User: The target is a DUF7768 domain-containing protein from Lachnospiraceae.

Target sequence: MKIIYICSPYHAGSEKILKRNIEYAKELTREILLRGDAAITVHLYMTQCLSEENEKERNIGLTAGMDILRRCDGIIVGEKFGISEGMSKEIRCAKDGNMTIEYRD

Starting binder: KKKRKKKKFKKGKKYSPAELRELIYRNNGGIYADIKFMAEENGMSALDYLEALRNGEIDEEFLEYLEDQLPDYFESEDDAFEFLLSEFQ

Co-folded model of the target and the binder:
């Protein structure tokens, strides 16, 4: 069983886009779980515990997420809706660490 | 309605269209997908949607978000929108 970090968009400028992003993150999480791996989808749970409007709390979440990523066996990058700034940082981190990277859509 | 000042674009280093596309696509390409999605949600082409958005006619909150996500190296808001319009042609 491998631990796979889910990289997909979350932060959104409208409620409709946020809902779209959440559903996509769930789809990726489902795929990883059904193949027999553990999925780490930080942006689905950290946003329930931290305020995105609080800059300090956003930075705490980003820092913790990056540390979690470095401890995962791999990353799956959902490209269906493009690559956000946050996703770009995570992809760069994974490449710098020579992690296994999978892409979807 | 929220009272929010428009973000002012700062004059900075000029980039070619190819350089701007690379910077946006590789670091914030989600903007394109978001624009396409919002246009579809409003029953509009991406070009018509961007014009309505630029004019403050629709989705004011998304306009503010988009302005925050664009790189500071455009000379003006109009320059940024002209670039985005060209990307969807």
């Amino acid at each position: 069983m491998k631990i796979i970090y889910i990289c997909s968009p979350y932060h959104a400028g409208s409620e409709k886009i946020l809902k779209r992003n959440i559903e996509y993150a769930k789809e990726l999480t489902r795929e990883i779980l059904l193949r027999g791996d553990a999925a780490i989808t930080v942006h689905l749970y950290m946003t329930q515990c931290l305020s995105e409007e609080n800059e300090k709390e956003r930075n705490i979440g980003l820092t913790a997420g990056m540390d979690i990523l470095r401890r995962c066996d791999g990353i799956i990058v959902g490209e269906k809706f493009g690559i956000s700034e946050g996703m770009s940082k995570e992809i760069r981190c994974a490449k710098d660490g020579n992690m296994t990277i999978e892409y979807r859509d | 309605k929220k009272k929010r000042k428009k973000k002012k674009f700062k004059k900075g280093k000029k980039y070619s269209p190819a350089e701007l596309r690379e910077l946006i696509y590789r670091n914030n390409g989600g903007i394109y997908a978001d624009i396409k999605f919002m246009a579809e949600e409003n029953g509009m082409s991406a070009l018509d949607y961007l014009e309505a958005l630029r004019n403050g006619e629709i989705d004011e909150e998304f306009l503010e978000y988009l302005e925050d996500q664009l790189p500071d190296y455009f000379e003006s808001e109009d320059d940024a929108f002209e670039f985005l319009l060209s990307e969807f042609q």

Model: All structures and binding effects discussed here are computed predictions, not measurements.

User: F to E at binder position 37: good idea or bad idea for binding?

Model: Bad idea; predicted binding drops. F37, in the binder's first helix, rests against target K16, I17 and R20. Glutamate keeps I17 and forms a salt bridge with R20, but loses K16. The charge pair apparently cannot replace the ring's nonpolar packing. The starting design remains the running best.

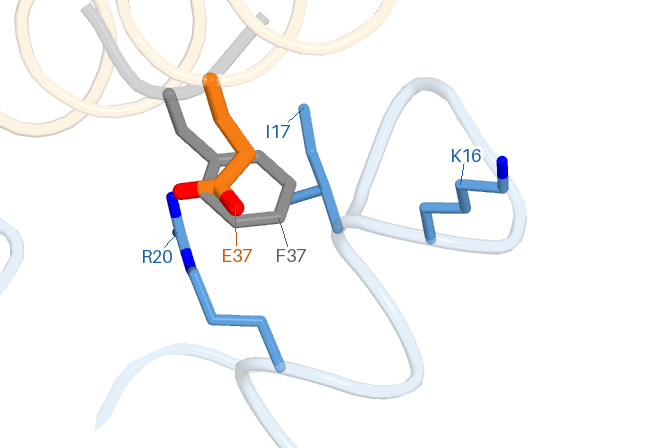
F to E at position 37, with the old side chain gray, the new one orange, and target K16, I17 and R20 blue. The close-ups each come from a single predicted structure, whose polar contacts are dashed; a bond that most other predictions lack is treated as absent in the text.

User: In what direction, if any, would D to G at position 34 plus E to S at 41 move binding?

Model: Sharply downward in the prediction, with no reliable placement on the target. In the first helix, D34 touches target I17 and pairs with R20, while E41 lies against target K16. Removing both acids probably costs charge complementarity, and glycine may loosen the helix.

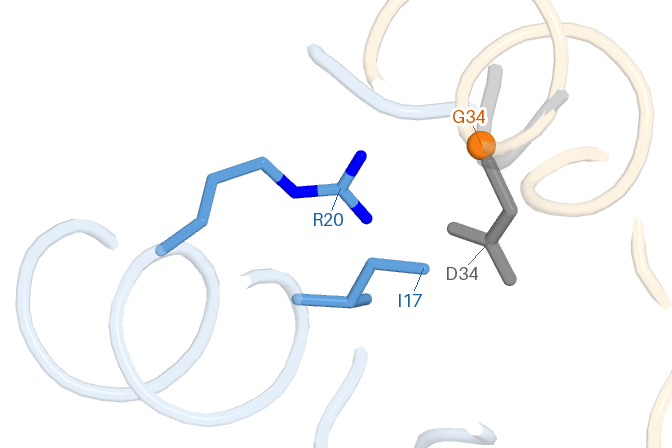
D to G at position 34, overlaid on the earlier pose beside target I17 and R20.

User: Would skipping N to T at position 27 with F to K at 37 mean missing a better binder?

Model: No; predicted binding declines steeply, and no dependable complex emerges. N27, in the first helix, only grazes target E85. Lysine at 37 would bring positive charge beside target K16 and R20, so repulsion is plausible, though the mutations are not separated.

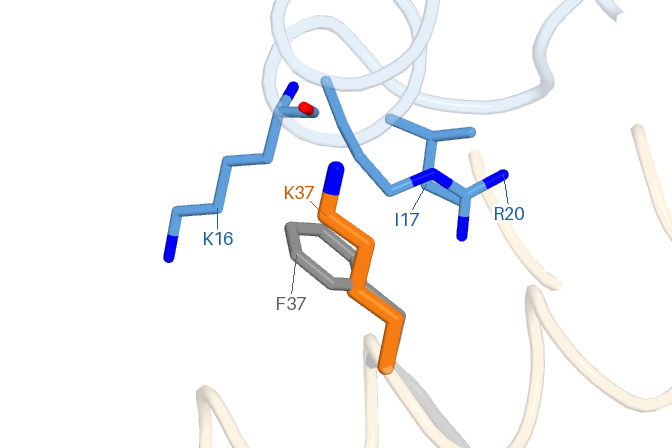
F to K at position 37, overlaid on the earlier pose beside target K16, I17 and R20.

User: Is binding diminished with R to K at position 26 and G to T at 30?

Model: No, it is predicted to be enhanced. Both sit in the first helix, where neither residue at 26 holds a steady contact. G30 only brushes target F81, G82 and I83, whereas threonine settles against P9 and S84. Filling that space may explain the gain, though it is not isolated. Both mutations enter the running best.

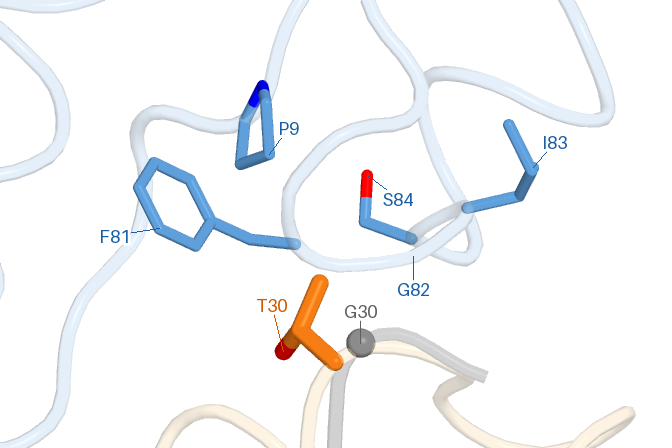
G to T at position 30, with target P9 and F81 through S84.

User: What does N to L at position 27 with Y to K at 65 do to binding?

Model: It weakens predicted binding. Leucine loses the light touch on target E85. Y65, in the third helix, covers target A12 and G13, while lysine reaches only G13. Binder F62 gains a backbone hydrogen bond with G13, apparently too little to compensate.

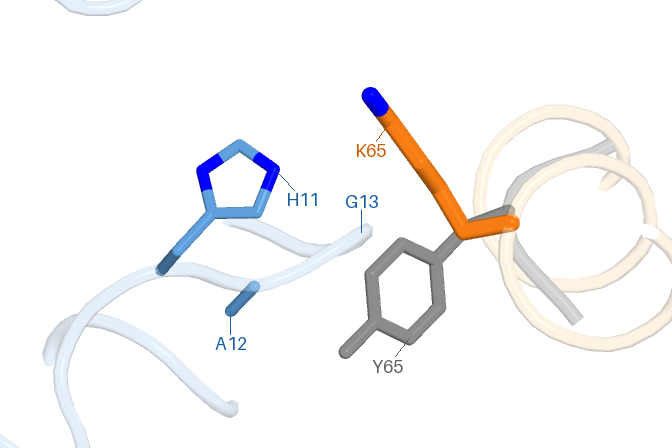
Y to K at position 65, with target H11, A12 and G13.

User: R to M at position 4 and Y to L at 65: good idea or bad?

Model: Bad; modelled affinity falls. Position 4, in a loop, has no lasting contact either way, and leucine still meets target A12 and G13. The contacts do not explain the loss, although a flat ring may fit this target loop better.

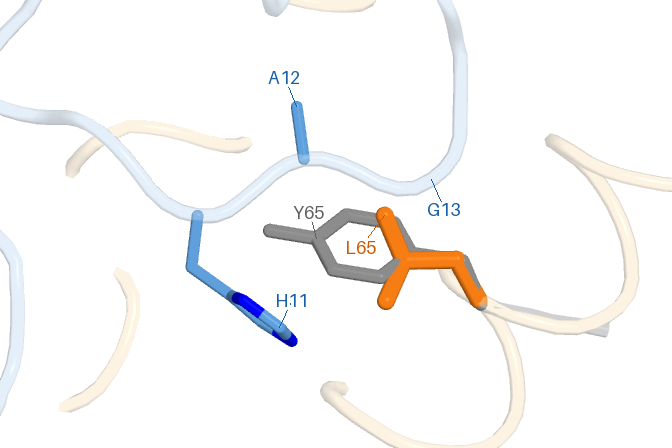
Y to L at position 65, with target H11, A12 and G13.

User: Which way, if any, does K to L at position 2 move binding?

Model: Neither way; predicted binding stays about level. This loop position goes from no steady contact to skimming target E55, seemingly too little to matter. The mutation is not kept.

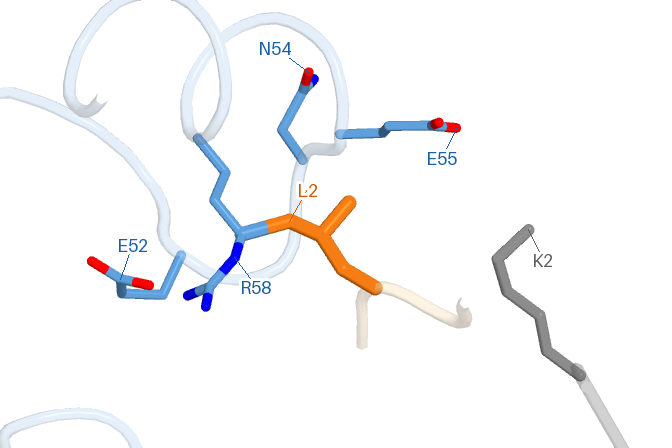
K to L at position 2, with the old binder overlaid on the new pose near target E52, N54, E55 and R58.

User: If I pass over R to Y at position 4, N to E at 27 and F to H at 37, do I miss a better binder?

Model: No, computed binding declines. Position 4 stays unengaged, and 27 still grazes target E85. Histidine retains target K16, I17 and R20 and hydrogen-bonds to the backbone of K16, a residue binder M38 now touches too. These contacts leave the decline unexplained; histidine's polarity or an acid near E85 could contribute.

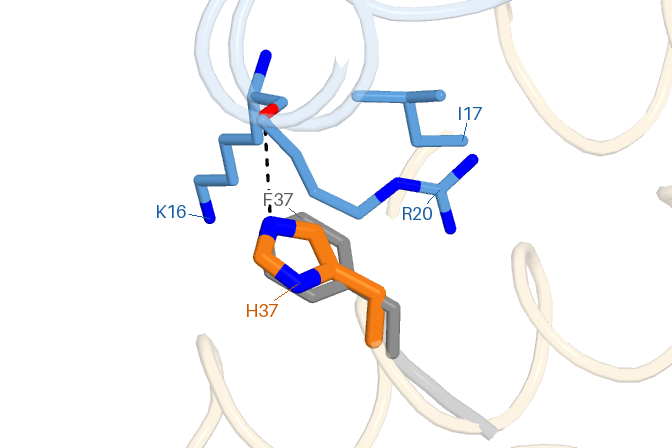
F to H at position 37, with target K16, I17 and R20.

User: Is binding diminished by F to H at position 37, M to I at 38 and E to P at 41?

Model: Yes, greatly in the prediction, which finds no convincing bound arrangement. The original residues together cover target S14, K16, I17 and R20. Proline may disrupt the binder's first helix, and the other replacements may fit this patch poorly.

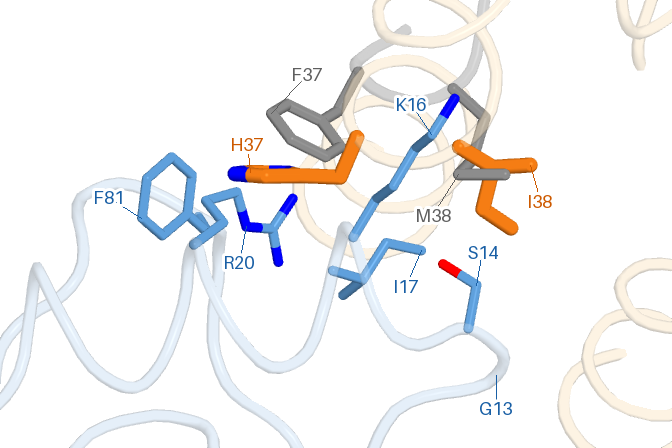
F to H at position 37 and M to I at 38, overlaid on the earlier pose near target S14, K16, I17 and R20.

User: What do K to M at position 2, F to R at 37 and Y to E at 65 do to binding?

Model: They weaken predicted binding severely, leaving the binder's placement uncertain. K2 has no steady contact to lose, but both interface rings give way to charges. Arginine may repel target K16 and R20, and glutamate probably covers target A12 and G13 poorly.

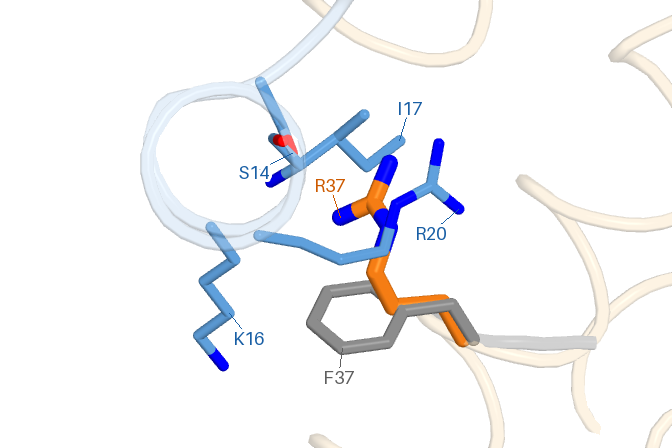
F to R at position 37, overlaid on the earlier pose near target S14, K16, I17 and R20.

User: K to F at position 7, A to P at 46 and Q to K at 69: good idea or bad?

Model: Neither, really; expected binding holds about steady. Loop position 7 and second-helix position 46 remain unengaged, while K69, in the third helix, newly brushes target H11 and E85. Binder K26 and N27 gain backbone hydrogen bonds to target S88 and E85 respectively, and T30 reaches target G82, without evident benefit. The running best is unchanged.

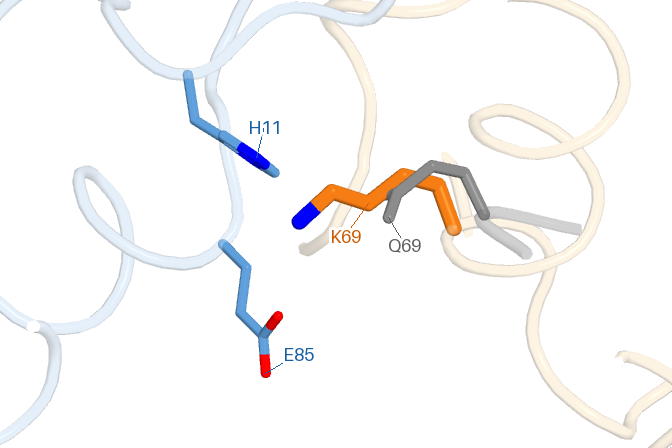
Q to K at position 69, with target H11 and E85.

User: In what direction, if any, would P to E at position 17, F to L at 37 and Y to F at 65 move binding?

Model: Upward, by prediction, and all three join the running best. Position 17, in the first helix, has no steady contact before or after. Leucine preserves packing against target K16, I17 and R20, and phenylalanine adds target H11 to A12 and G13. Binder K26 also gains a hydrogen bond to target S88, and N27 bonds to E85 and S88. Better nonpolar fit is plausible, but no mutation can be credited alone.

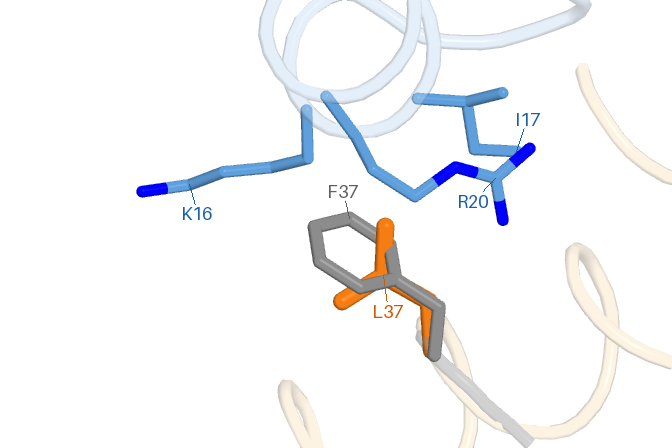
F to L at position 37, with target K16, I17 and R20.

User: Would leaving out the design with L to G at position 37, M to I at 38 and F to T at 65 cost me a better binder?

Model: No; modelled binding falls sharply, with no trustworthy docking. L37 and M38 cover target S14, K16, I17 and R20, and F65 covers target H11 through G13. Shrinking 37 and 65 probably strips packing from both patches.

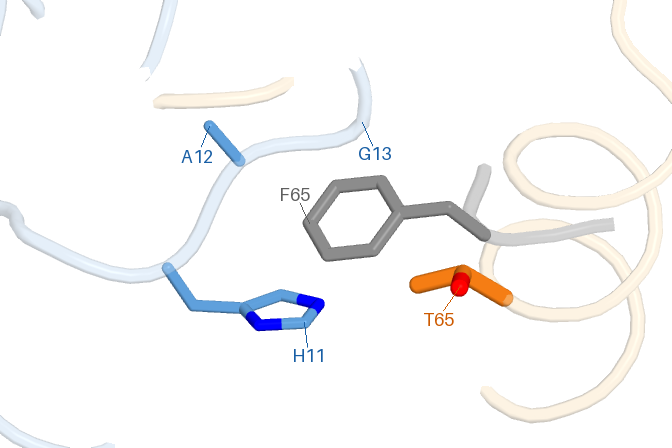
F to T at position 65, overlaid on the earlier pose beside target H11, A12 and G13.

User: Is binding diminished with K to E at position 26 and N to L at 27?

Model: Yes, the predicted loss is large. Both positions disengage, giving up their hydrogen bonds with target E85 and S88. Leucine lacks asparagine's polar amide, and glutamate may be unwelcome near E85. Since backbone bonds vanish too, this stretch of binder may shift.

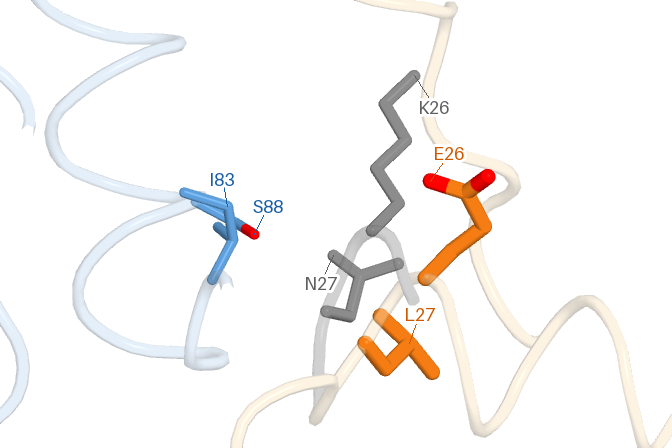
K to E at position 26 and N to L at 27, with target I83 and S88.

User: What does P to K at position 71 do to binding?

Model: It strengthens predicted binding and joins the running best. Neither residue at this third-helix position makes steady target contact, but binder F62 gains a backbone hydrogen bond with target G13. The effect seems indirect, perhaps because removing proline lets the helix settle.

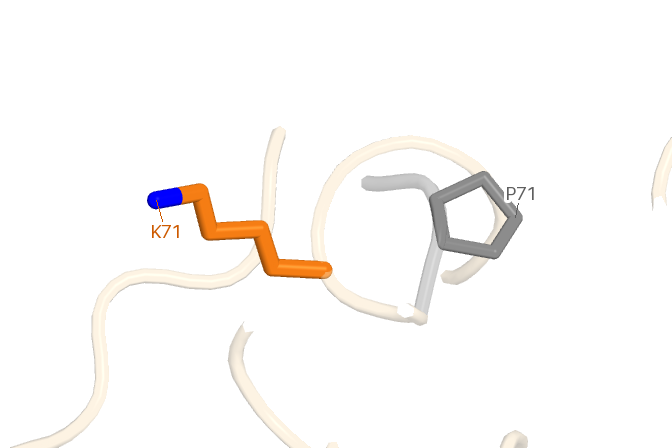
P to K at position 71, with the old binder overlaid on the new pose and no target residue close enough to draw.

User: G to M at position 29 and T to L at 30: good idea or bad?

Model: Bad; predicted affinity plunges. In the first helix, methionine touches target G82 but forfeits glycine's backbone hydrogen bond with I83. Leucine keeps target P9, G82 and S84 while trading I83 for F81. Hydrogen bonds from binder K26 and N27 to target S88, and from binder A33 to target R20, also disappear. The added bulk probably prevents a close approach.

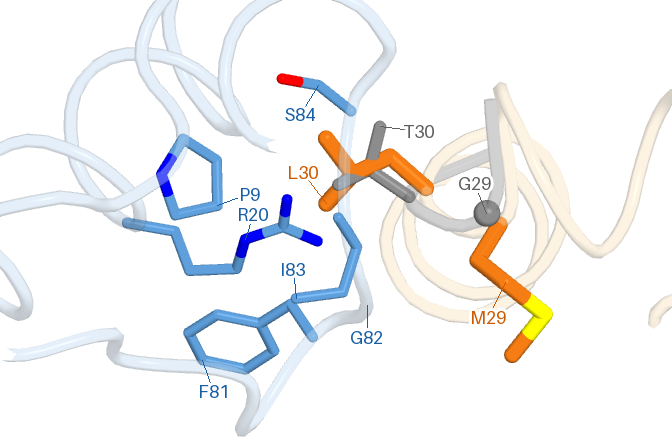
G to M at position 29 and T to L at 30, with target P9, R20 and F81 through S84.

User: Which design is best overall, and what does this target want?

Model: The best combines R to K at position 26, G to T at 30, P to E at 17, F to L at 37, Y to F at 65 and P to K at 71. It is predicted to bind far better than the start, with a confidently modelled interface.

Final binder: KKKRKKKKFKKGKKYSEAELRELIYKNNGTIYADIKLMAEENGMSALDYLEALRNGEIDEEFLEFLEDQLKDYFESEDDAFEFLLSEFQ

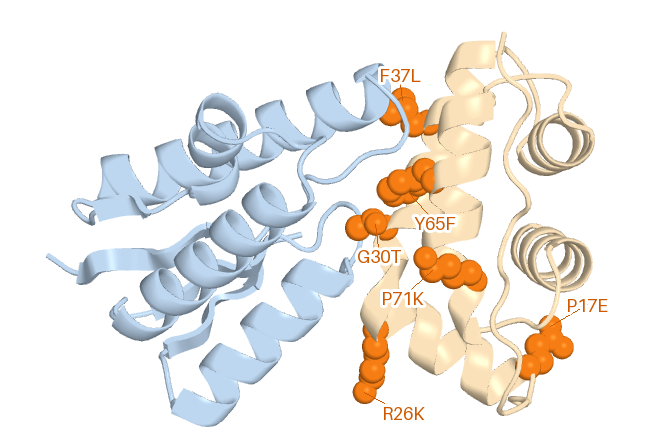
The final complex, with the target pale blue, the binder pale orange and side chains that differ from the start as orange spheres.

The predictions favor a first helix that lies close to target F81 through S88. Binder K26 and N27 supply hydrogen bonds, G29 allows backbone pairing with target I83, compact T30 fits against target P9 and G82 through S84, and A33 meets target F81.

Around target K16, I17 and R20, they favor nonpolar L37 and M38 flanked by acidic D34 and E41, which pair with target R20 and K16 respectively. In the third helix, they favor aromatic F62 against target G13 and I17, aromatic F65 over target H11 through G13, and lysine over proline at 71.

They disfavor bulk at 29 and 30, leucine at 27, charged, polar or tiny residues at 37, losing the flanking acids, and losing the ring at 65. Most of these preferences are inferred from combined mutations, so individual contributions remain uncertain.